# Nanobody substitutions against a Parabacteroides GLPGLI family protein

The target is a GLPGLI family protein from Parabacteroides.

Target sequence: MKYQITFIIFLISLITETGYAQRKSIYLLDDFTQGVVLMKNGAKTNALLNYDGSNRKMKFKQQDEIMILTNTQAIDTVFIASHKFIPYSRNFLEVVEMPNGNLYINWSLRELYKGRQGAYGYANQSTTTTSINTSFYNKGYYKVENPDIMEEINDNDYWFFRTDKPVKFRNEKSLLKLFPGKEELIRIYIKEHNINMKNPEQVIELSNYCMGL

Starting nanobody, numbered sequentially along the chain: EVQLVESGGGVVQPGGSLRLSCAASGFTFSKYNMYWYRQAAGIERELIASIRSKGGALYVKSVKGRFTISRDNSENTMYLQMNSLRAEDTGLYYCAKPNPEAPSGRGLSPDDYYYWGQGTLVTVSS

A model of the two together, with the target as the first chain:
């Protein structure tokens, strides 16, 4: 199927400053996935889309090339599988529909080096957060391929859009400030459900609980 | 072609139970969050439960503790176990799937972003 790929909304300046270091792209979805870009003027375009959570760029694939979706102020909504995104500032927020209300996620993804898989199947863990080049440690007695073990980290901001203004949180402390009078109930829930604020699915569960109080 | 087929509705007494099913086809079921909505006469559809593709189940306050949503990805089926039914649970129950694609060449509104089943009627009466 050929879409109207000549839309003016897809062009970006890849001629930006070449002296900047680019973060490795960490995509929210496993694959570029069929989705819809809805423009504020009502125009709609199907595209293969994914969200680059490390560079905070909406991207689409066209003829095996990956391009950045720009001109976000003309965009109403981007839909990718179960994900719905709205423009906010120069980025996108994912809208998570929950039975007790909506949560908005400003995705921020990065990788943390956890170490190298050991010769006996155990991971060696580094405490530094910087990438490290690795080599084989056990070359003298066996050949062991020790790939780096990387962990994706969510450093997201989460938002509620209340009647008069948006409010945000990123951790337990900031969440509790948004629910005065309910703090002990929320602390108990976090403890009993073993909520890890770095796990976005658990933050979604917690947020639905908080909004139902 | 996306198809969602609800079943399991019926007439029950207050305090009774029903189990609804939603058989899905035409898409990769395991990749999508799935939703149960209900609609009482004269009221807009209400989202009452959701089950995320990564496993989390969420409920509106009025059904929490009485209803249980679940999914079987190997059977492409979502379920809603409804216990302790009340008269106010009466309505048409729909399963829903987000629609990330538009038919080519057709206009879309935000309301077109969901595929819906035909619904299954639940009546709670004495």
């Amino acid at each position: 199927m050929k879409y109207q790929i000549t839309f003016i909304i897809f062009l970006i300046s890849l001629i930006t400053e070449t002296g900047y270091a680019q973060r490795k792209s960490i995509y929210l979805l496993d694959d570029f996935t069929q989705g819809v870009v809805l423009m504020k003027n009502g125009a709609k375009t199907n595209a293969l889309l994914n969200y680059d959570g490390s560079n905070r760029k909406m991207k689409f694939k066209q003829q095996d090339e990956i391009m950045i979706l720009t001109n976000t102020q003309a965009i109403d909504t981007v839909f990718i599988a179960s994900h719905k995104f709205i423009p906010y500032s120069r980025n996108f927020l994912e809208v998570v529909e929950m039975p007790n209300g909506n949560l908005y996620i400003n995705w921020s993804l990065r990788e943390l080096y956890k170490g190298r898989q050991g010769a006996y199947g155990y991971a060696n863990q580094s405490t530094t957060t910087t990438s490290i080049n690795t080599s084989f440690y056990n070359k003298g007695y066996y050949k062991v391929e020790n790939p780096d073990i990387m962990e994706e980290i969510n450093d997201n901001d989460y938002w509620f859009f209340r009647t008069d203004k948006p409010v945000k949180f990123r951790n337990e402390k900031s969440l509790l400030k948004l629910f005065p009078g309910k703090e002990e109930l929320i602390r108990i829930y976090i403890k009993e459900h073993n909520i890890n604020m770095k796990n976005p699915e658990q933050v979604i569960e917690l947020s639905n609980y908080c909004m139902g109080l | 072609e996306v198809q969602l087929v609800e079943s399991g509705g019926g007439v029950v007494q207050p305090g009774g139970s029903l189990r609804l099913s939603c058989a899905a086809s035409g898409f990769t079921f395991s990749k999508y969050n799935m939703y149960w909505y209900r609609q009482a006469a004269g009221i807009e559809r209400e989202l009452i439960a959701s089950i995320r593709s990564k496993g989390g189940a969420l409920y509106v306050k009025s059904v929490k503790g009485r209803f249980t949503i679940s999914r079987d990805n190997s059977e492409n089926t979502m379920y809603l176990q409804m216990n302790s039914l009340r008269a106010e649970d009466t309505g048409l129950y729909y399963c829903a799937k987000p629609n990330p694609e538009a038919p080519s060449g057709r206009g879309l509104s935000p309301d077109d972003y969901y595929y819906w089943g035909q619904g299954t009627l639940v009546t709670v009466s004495s």

Every structure and binding effect described here is a computational prediction, not a measurement.

## Trial 1: L58F, G107A, L108I

Should L58F, G107A and L108I be made, recognition of the target is predicted to deteriorate sharply. In the starting design, Leu58 in CDR2 nestles among target Met98, Pro99, Ile204, Glu205 and Asn208. In CDR3, Leu108 grazes target Leu38 and Gly107 has no regular partner. The variant cannot be placed reliably, so crowding by the larger phenylalanine is only a guess. The starting design remains the baseline.

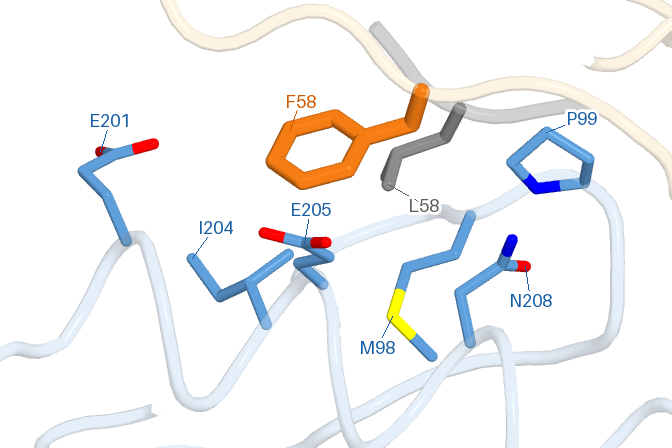
L58F beside target Met98, Pro99, Ile204 and Asn208, with the old side chain gray, the new one orange and target residues blue. Dashes in these pictures mark polar contacts in a single prediction; the text goes by what most predictions agree on, which may be fewer bonds.

## Trial 2: P98L, P100Y

The P98L/P100Y variant is predicted to be a stronger binder than the baseline. In CDR3, Leu98 keeps the proline's contact with target Ser82 and also reaches Phe79. Binder Tyr100 rests against target Val36 and Phe79, which Pro100 only skims. Covering more of this hydrophobic strand surface plausibly helps, though neither substitution is tested alone. Both carry forward.

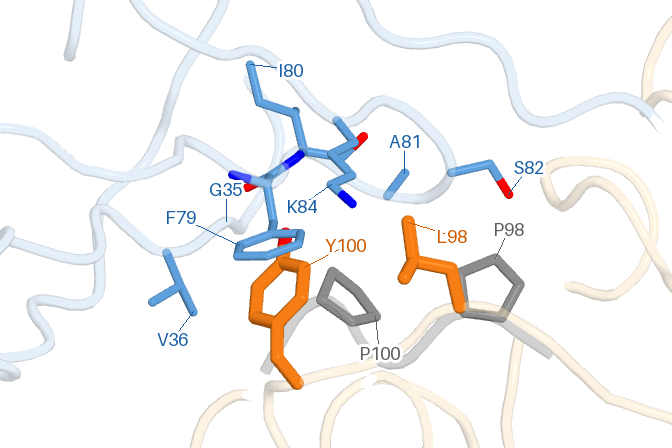
P98L and P100Y near target Val36, Phe79 and Ser82, with the old binder laid onto the new pose.

## Trial 3: L58K, Y100V

So, the L58K/Y100V variant versus the baseline: the variant is predicted to bind far more weakly. Lysine brings a charge to the site where binder Leu58 meets nonpolar target Met98, Pro99 and Ile204, while Y100V removes the ring lying on target Val36 and Phe79. No dependable complex emerges. As with L58F, losing a well-fitting leucine is a reasonable suspect, and the baseline stays.

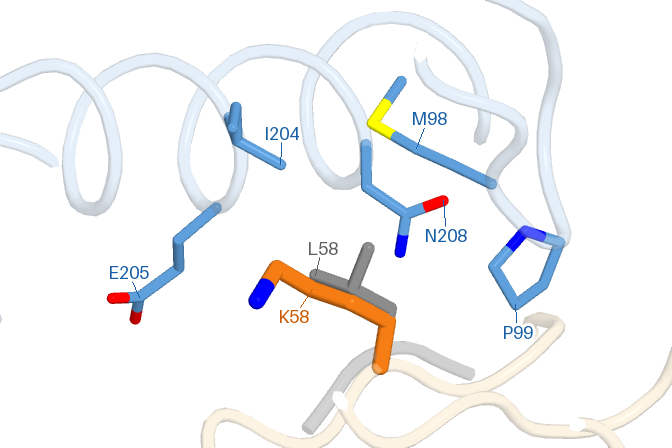
L58K with target Met98, Pro99, Ile204, Glu205 and Asn208.

## Trial 4: R52Y, G105Y

Against the baseline, the R52Y/G105Y variant loses heavily on predicted affinity. Arg52 in CDR2 forms a salt bridge with target Glu201 and lies against Ile204, whereas Tyr52 hydrogen-bonds to the backbone of target Glu97. Binder Tyr105 finds contacts the glycine lacks, touching target Thr77 and hydrogen-bonding to Lys84. However, the pose shifts and binder Tyr113 leaves target Phe79. The new contacts apparently cannot repay those losses, and neither substitution is kept.

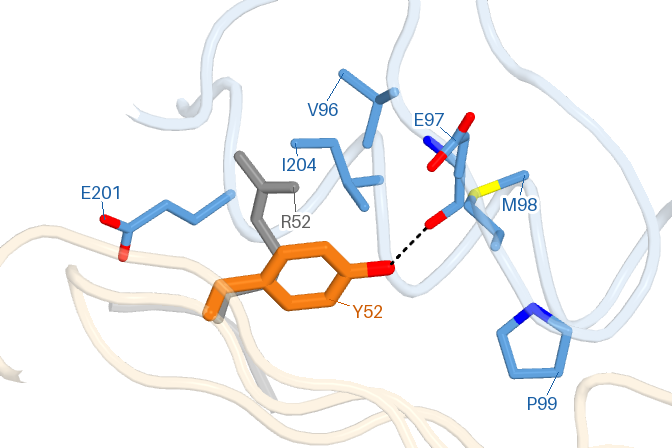
R52Y with target Glu97, Glu201 and Ile204.

## Trial 5: G55N, A102L, S104D

In the prediction, combining G55N, A102L and S104D favors complex formation. None of the replaced residues contacts the target consistently. Now Leu102 in CDR3 settles against target Leu38, Lys44 and Phe79, with a backbone hydrogen bond to Lys44, and binder Asp104 forms a salt bridge with that lysine. Binder Asn55 stays unengaged, and Tyr100 gives up target Phe79.

The leucine's longer reach into a hydrophobic patch is an attractive explanation, but its effect is not isolated. All three substitutions join the baseline.

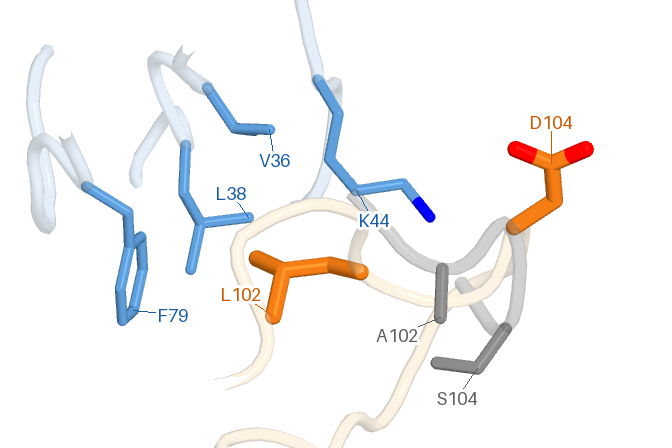
A102L and S104D near target Leu38, Lys44 and Phe79, with the old binder laid onto the new pose.

## Trial 6: Y32S, D104S, L108G

Should Y32S, D104S and L108G be made, modelled recognition deteriorates greatly. Tyr32 in CDR1 covers target Ala81 and Ser82, but serine only brushes Ser82. Binder Ser104 loses the salt bridge to target Lys44, and Gly108 has no side chain to lay on target Leu38.

Binder Asn33 also loses its hydrogen bond to target Ser82 and Leu102 leaves target Phe79, although binder Tyr100 picks up target Ala81. A flexible glycine may loosen CDR3, but this trial cannot divide the blame. The baseline stands.

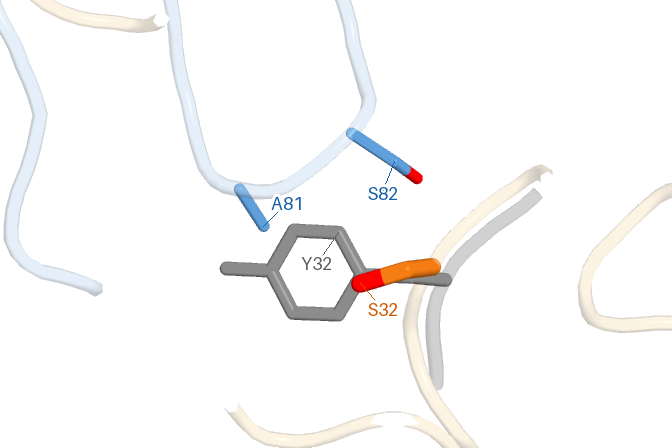
Y32S with target Ala81 and Ser82.

## Trial 7: Y59N, L102I, P103T

The Y59N/L102I/P103T variant is expected to be a weaker binder than the baseline. Binder Asn59 preserves the backbone hydrogen bonds to target Asn100 and Asn208. In CDR3, Ile102 still touches target Lys44 but misses Leu38 and Phe79, and positions 102 and 103 both lose their backbone bonds to that lysine. This loosening probably outweighs new contacts from framework Lys61 and Lys64 to target Gly212 and Tyr209. Nothing carries forward.

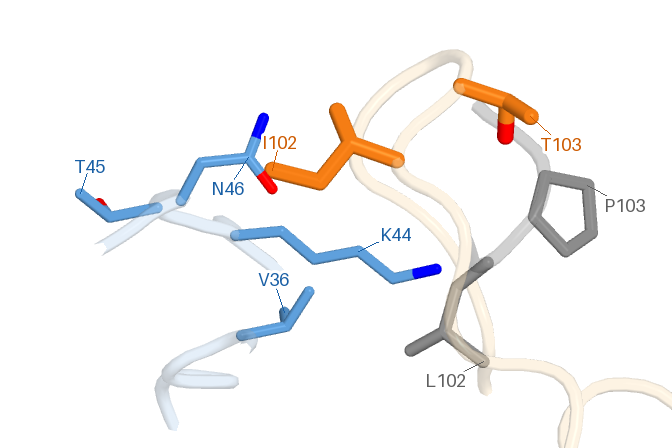
L102I and P103T near target Val36, Lys44 and Thr45, with the old binder laid onto the new pose.

## Trial 8: R52F, Y59W, Y100E

So, R52F/Y59W/Y100E versus the baseline: the variant's computed binding is much weaker. Phenylalanine cannot reproduce the salt bridge from binder Arg52 to target Glu201. Tryptophan adds bulk where binder Tyr59 makes backbone bonds to target Asn100 and Asn208, and glutamate puts a charge where Tyr100 skims target Gln34 and Val36. Without a trustworthy structure for the variant, these remain possible causes only. The baseline is unchanged.

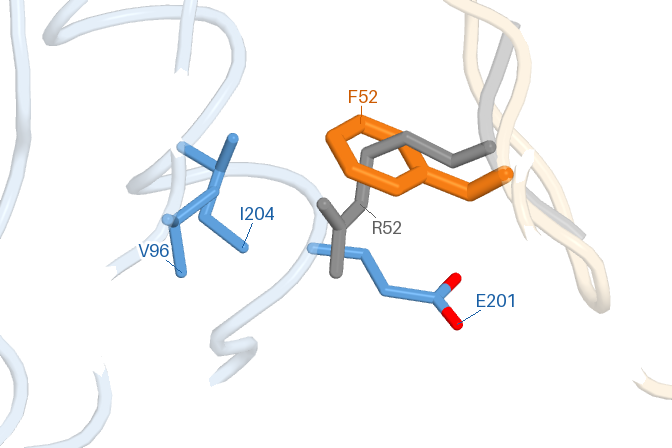
R52F with target Val96, Glu201 and Ile204.

## Trial 9: G56L, Y100P, D104S

Against the baseline, the G56L/Y100P/D104S variant wins on predicted affinity. Gly56 in CDR2 has no lasting contact, whereas leucine lies along the target helix at Ile204 and Glu205, and binder Leu58 cedes Glu205. Binder positions 100 and 104 return to their starting residues: proline touches the target lightly, as the tyrosine does, and serine merely grazes target Lys44.

The salt bridge from Asp104 thus looks dispensable here. Added helix coverage may explain the gain, though it is not tested separately. This variant becomes the baseline.

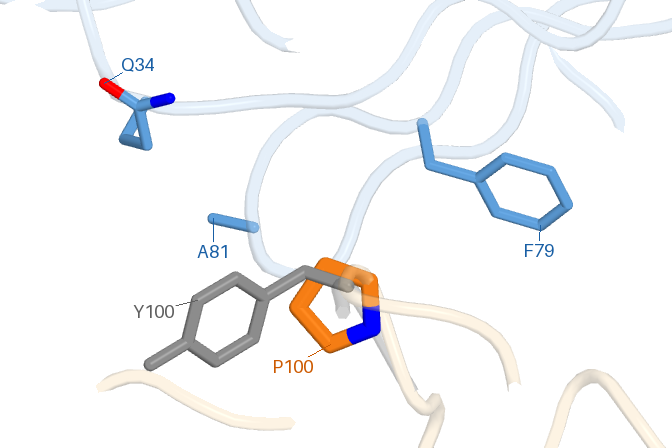
Y100P with target Gln34, Phe79 and Ala81.

## Trial 10: R52G, L56Y, L102R

Together, R52G, L56Y and L102R are predicted to strongly disfavor complex formation. Binder Gly52 abandons target Glu201 and Ile204, and Tyr56 sits on target Glu201 and Gln202 instead of Ile204 and Glu205. Binder Arg102 loses target Leu38 and Phe79 and hardly reaches Lys44, whose like charge may repel it. Both CDR2 and CDR3 give up nonpolar contact, so no single cause stands out. None is kept.

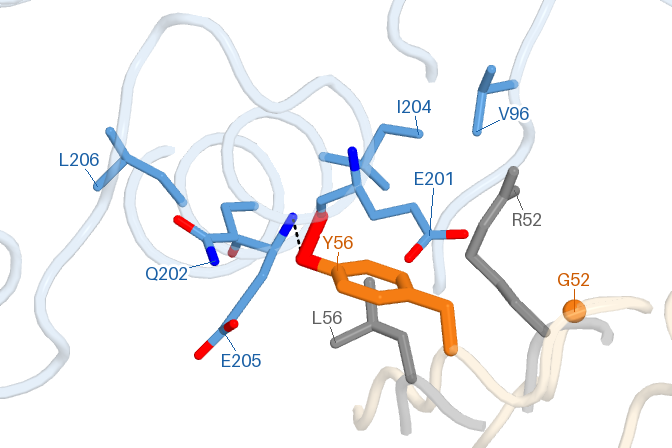
R52G and L56Y with target Glu201, Gln202, Ile204 and Glu205.

## Trial 11: S53T, N55G, E101V

Should S53T, N55G and E101V be made, recognition is expected to continue essentially unaltered. Binder positions 53 and 55 have no consistent partner before or after, and Val101 only brushes target Val36, just as the glutamate does. Extra hydrophobicity presumably earns little with so light a contact. The baseline stays.

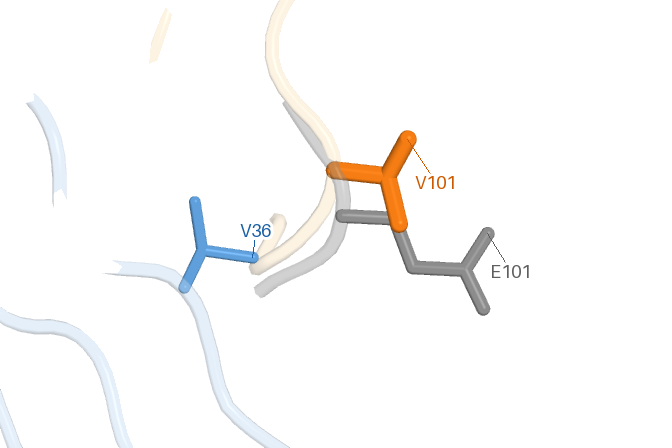
E101V beside target Val36.

## Trial 12: Y32S, S53T, P100W

The Y32S/S53T/P100W variant is about the same as the baseline in predicted binding. Binder Trp100 spreads over target Gln34, Gly35, Val36 and Ala81, a fuller contact than proline's, and Glu101 gains a backbone bond to target Lys44. Meanwhile, binder Ser32 loses most of the tyrosine's contact, Asn33 loses its bond to target Ser82, and Thr53 stays unengaged. Gains and losses may cancel, or both may be small. The variant is not adopted.

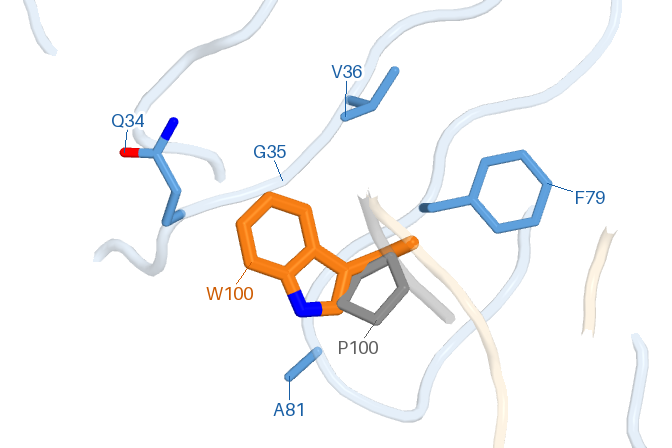
P100W with target Gln34, Gly35, Val36 and Ala81.

## Trial 13: Y32S, E101N, L102I

So, Y32S/E101N/L102I versus the baseline: they are predicted to bind about equally. Binder Ser32 leaves target Ala81 and Ser82, Asn101 remains peripheral, and binder Asn33 and Pro103 lose their backbone bonds to the target. Unlike in trial 7, Ile102 holds target Leu38 and Phe79 along with the backbone bond to Lys44. Isoleucine therefore seems acceptable when the loop keeps those contacts. The baseline is retained.

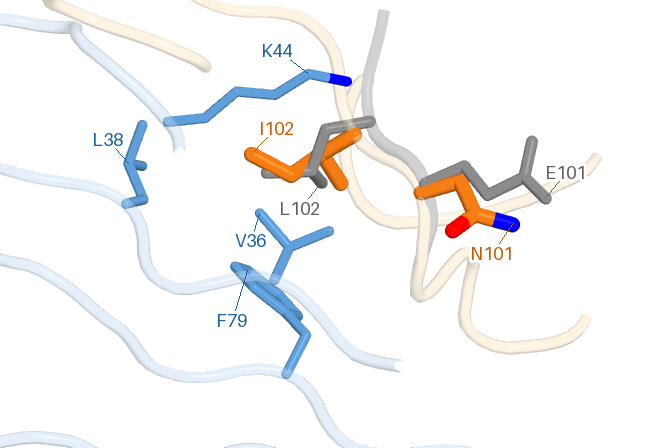
L102I and E101N with target Val36, Leu38, Lys44 and Phe79.

## Trial 14: Y32S, E101D

Against the baseline, the Y32S/E101D variant roughly ties on computed affinity. Binder Asp101 grazes target Val36 as glutamate does. CDR1 again releases target Ala81 and Ser82, while binder Pro100 gains target Ala81 and Leu108 slips off target Leu38. These repeated ties suggest that Y32S alone does not explain the large drop in trial 6. Neither substitution carries forward.

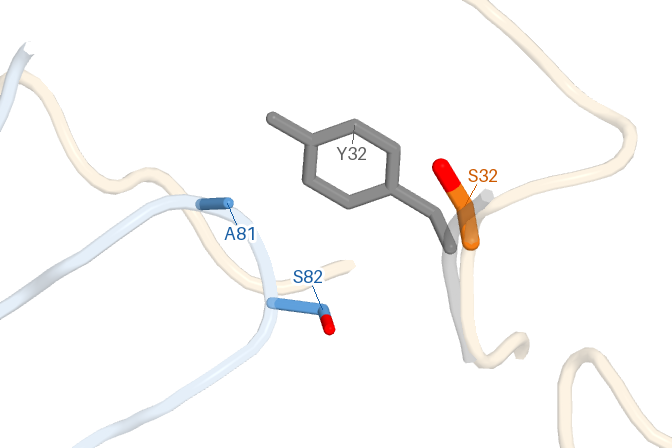
Y32S beside target Ala81 and Ser82.

## Trial 15: R52V, S104F

R52V with S104F likely disfavors complex formation, according to the prediction. The short, neutral Val52 scarcely reaches target Glu201 and Ile204 and cannot form the salt bridge. Binder Ser53 now hydrogen-bonds to Glu201, and Phe104 trades serine's faint contact with target Lys44 for one with Ala43. These additions may cushion the loss, which is smaller than in the other trials replacing Arg52. The baseline holds.

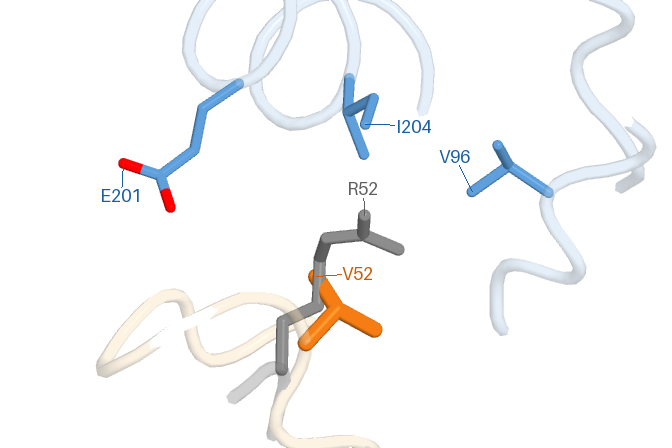
R52V with target Val96, Glu201 and Ile204.

## Trial 16: S53T, E101P, P110L

Should S53T, E101P and P110L be made, predicted recognition stays much the same. Where binder Glu101 skims target Val36, proline lies on Leu38 and Phe79 and makes a backbone bond to Lys44. Binder Pro100 also closes onto target Val36 and Phe79. In exchange, binder Leu102 leaves target Leu38 and Phe79, and Pro103 loses its bond to target Lys44.

The loop seems to cover the same patch with different residues, while binder positions 53 and 110 remain unengaged. The baseline is kept.

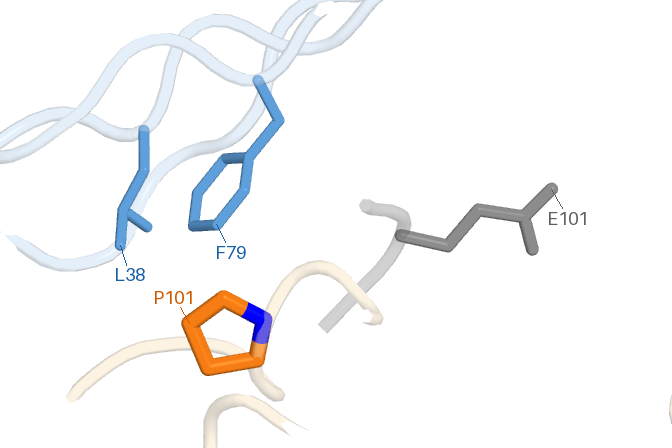
E101P near target Leu38 and Phe79, with the old binder laid onto the new pose.

## Trial 17: S53T, E101S, P110R

The S53T/E101S/P110R variant is essentially no different from the baseline in modelled binding. Binder Ser101 keeps the glancing contact with target Val36, and positions 53 and 110 still find no regular partner. Removing a negative charge and adding a positive one apparently matters little outside the main contacts. The baseline stays.

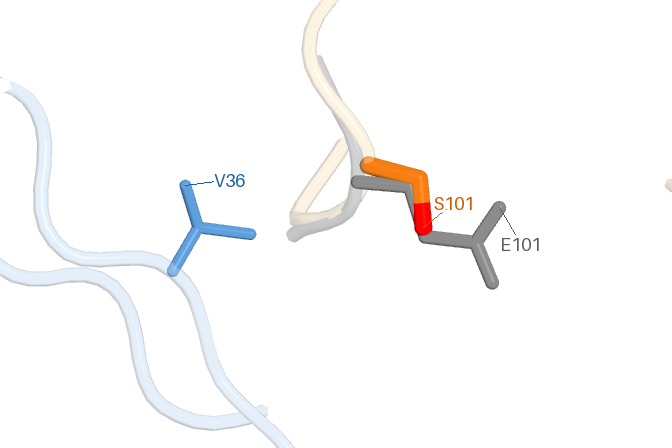
E101S beside target Val36.

## Trial 18: N33Q, L98S, S104Q

So, N33Q/L98S/S104Q versus the baseline: the variant is predicted to bind more weakly. Binder Ser98 hydrogen-bonds to target Ser82 and the Ala81 backbone but lacks leucine's contact with Phe79. Binder Gln33 loses the backbone bond to target Ser82, and Gln104, like serine, only grazes target Lys44. Across the interface, binder Lys54 and Leu56 let go of target Glu201 and Ile204, respectively. The new hydrogen bonds, which must compete with water, probably cannot offset these losses. The substitutions are dropped.

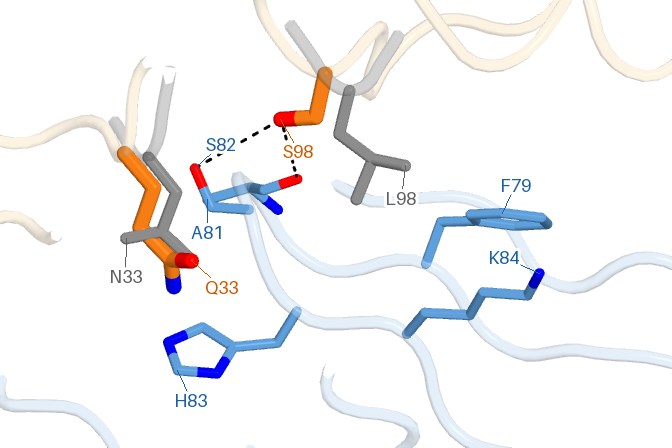
L98S and N33Q with target Phe79, Ala81 and Ser82.

## The best design and what this target wants

The best design is the trial 9 variant, predicted to bind far better than the start. It differs from the start by G55N, G56L, P98L and A102L.

Final sequence: EVQLVESGGGVVQPGGSLRLSCAASGFTFSKYNMYWYRQAAGIERELIASIRSKNLALYVKSVKGRFTISRDNSENTMYLQMNSLRAEDTGLYYCAKLNPELPSGRGLSPDDYYYWGQGTLVTVSS

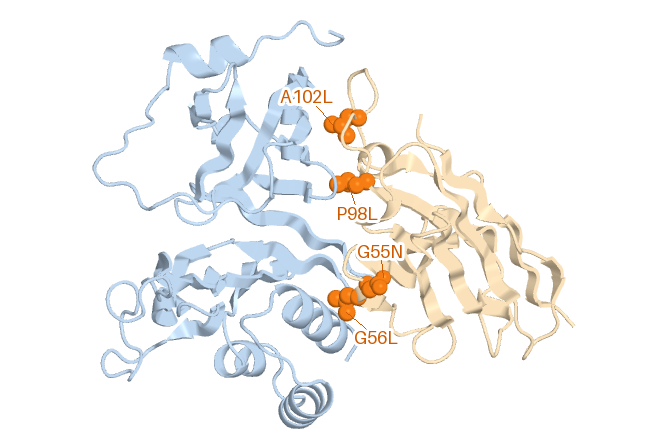
The final complex, with the target pale blue, the binder pale orange and side chains that differ from the start as orange spheres.

In CDR2, the predictions favor arginine at 52 to pair with target Glu201, leucine at 56 against target Ile204 and Glu205, and leucine at 58 against target Met98, Pro99 and Asn208. Binder Tyr59 and Lys61 add backbone hydrogen bonds alongside.

In CDR3, they favor aliphatic side chains over target Leu38 and Phe79: leucine at 98 and 108, and leucine or sometimes isoleucine at 102, with the loop backbone bonded to target Lys44. A salt bridge to that lysine appears optional. Binder positions 32, 53, 55, 101 and 110 tolerate the changes tried in at least some combinations, and a large ring at 100 offers no clear advantage.

The predictions argue against a neutral residue at binder position 52, an aromatic or charged one at 58, serine at 98, arginine at 102 and glycine at 108. Because every trial combines substitutions, these preferences are inferences, best supported where the pattern repeats, as at Arg52 and Leu58.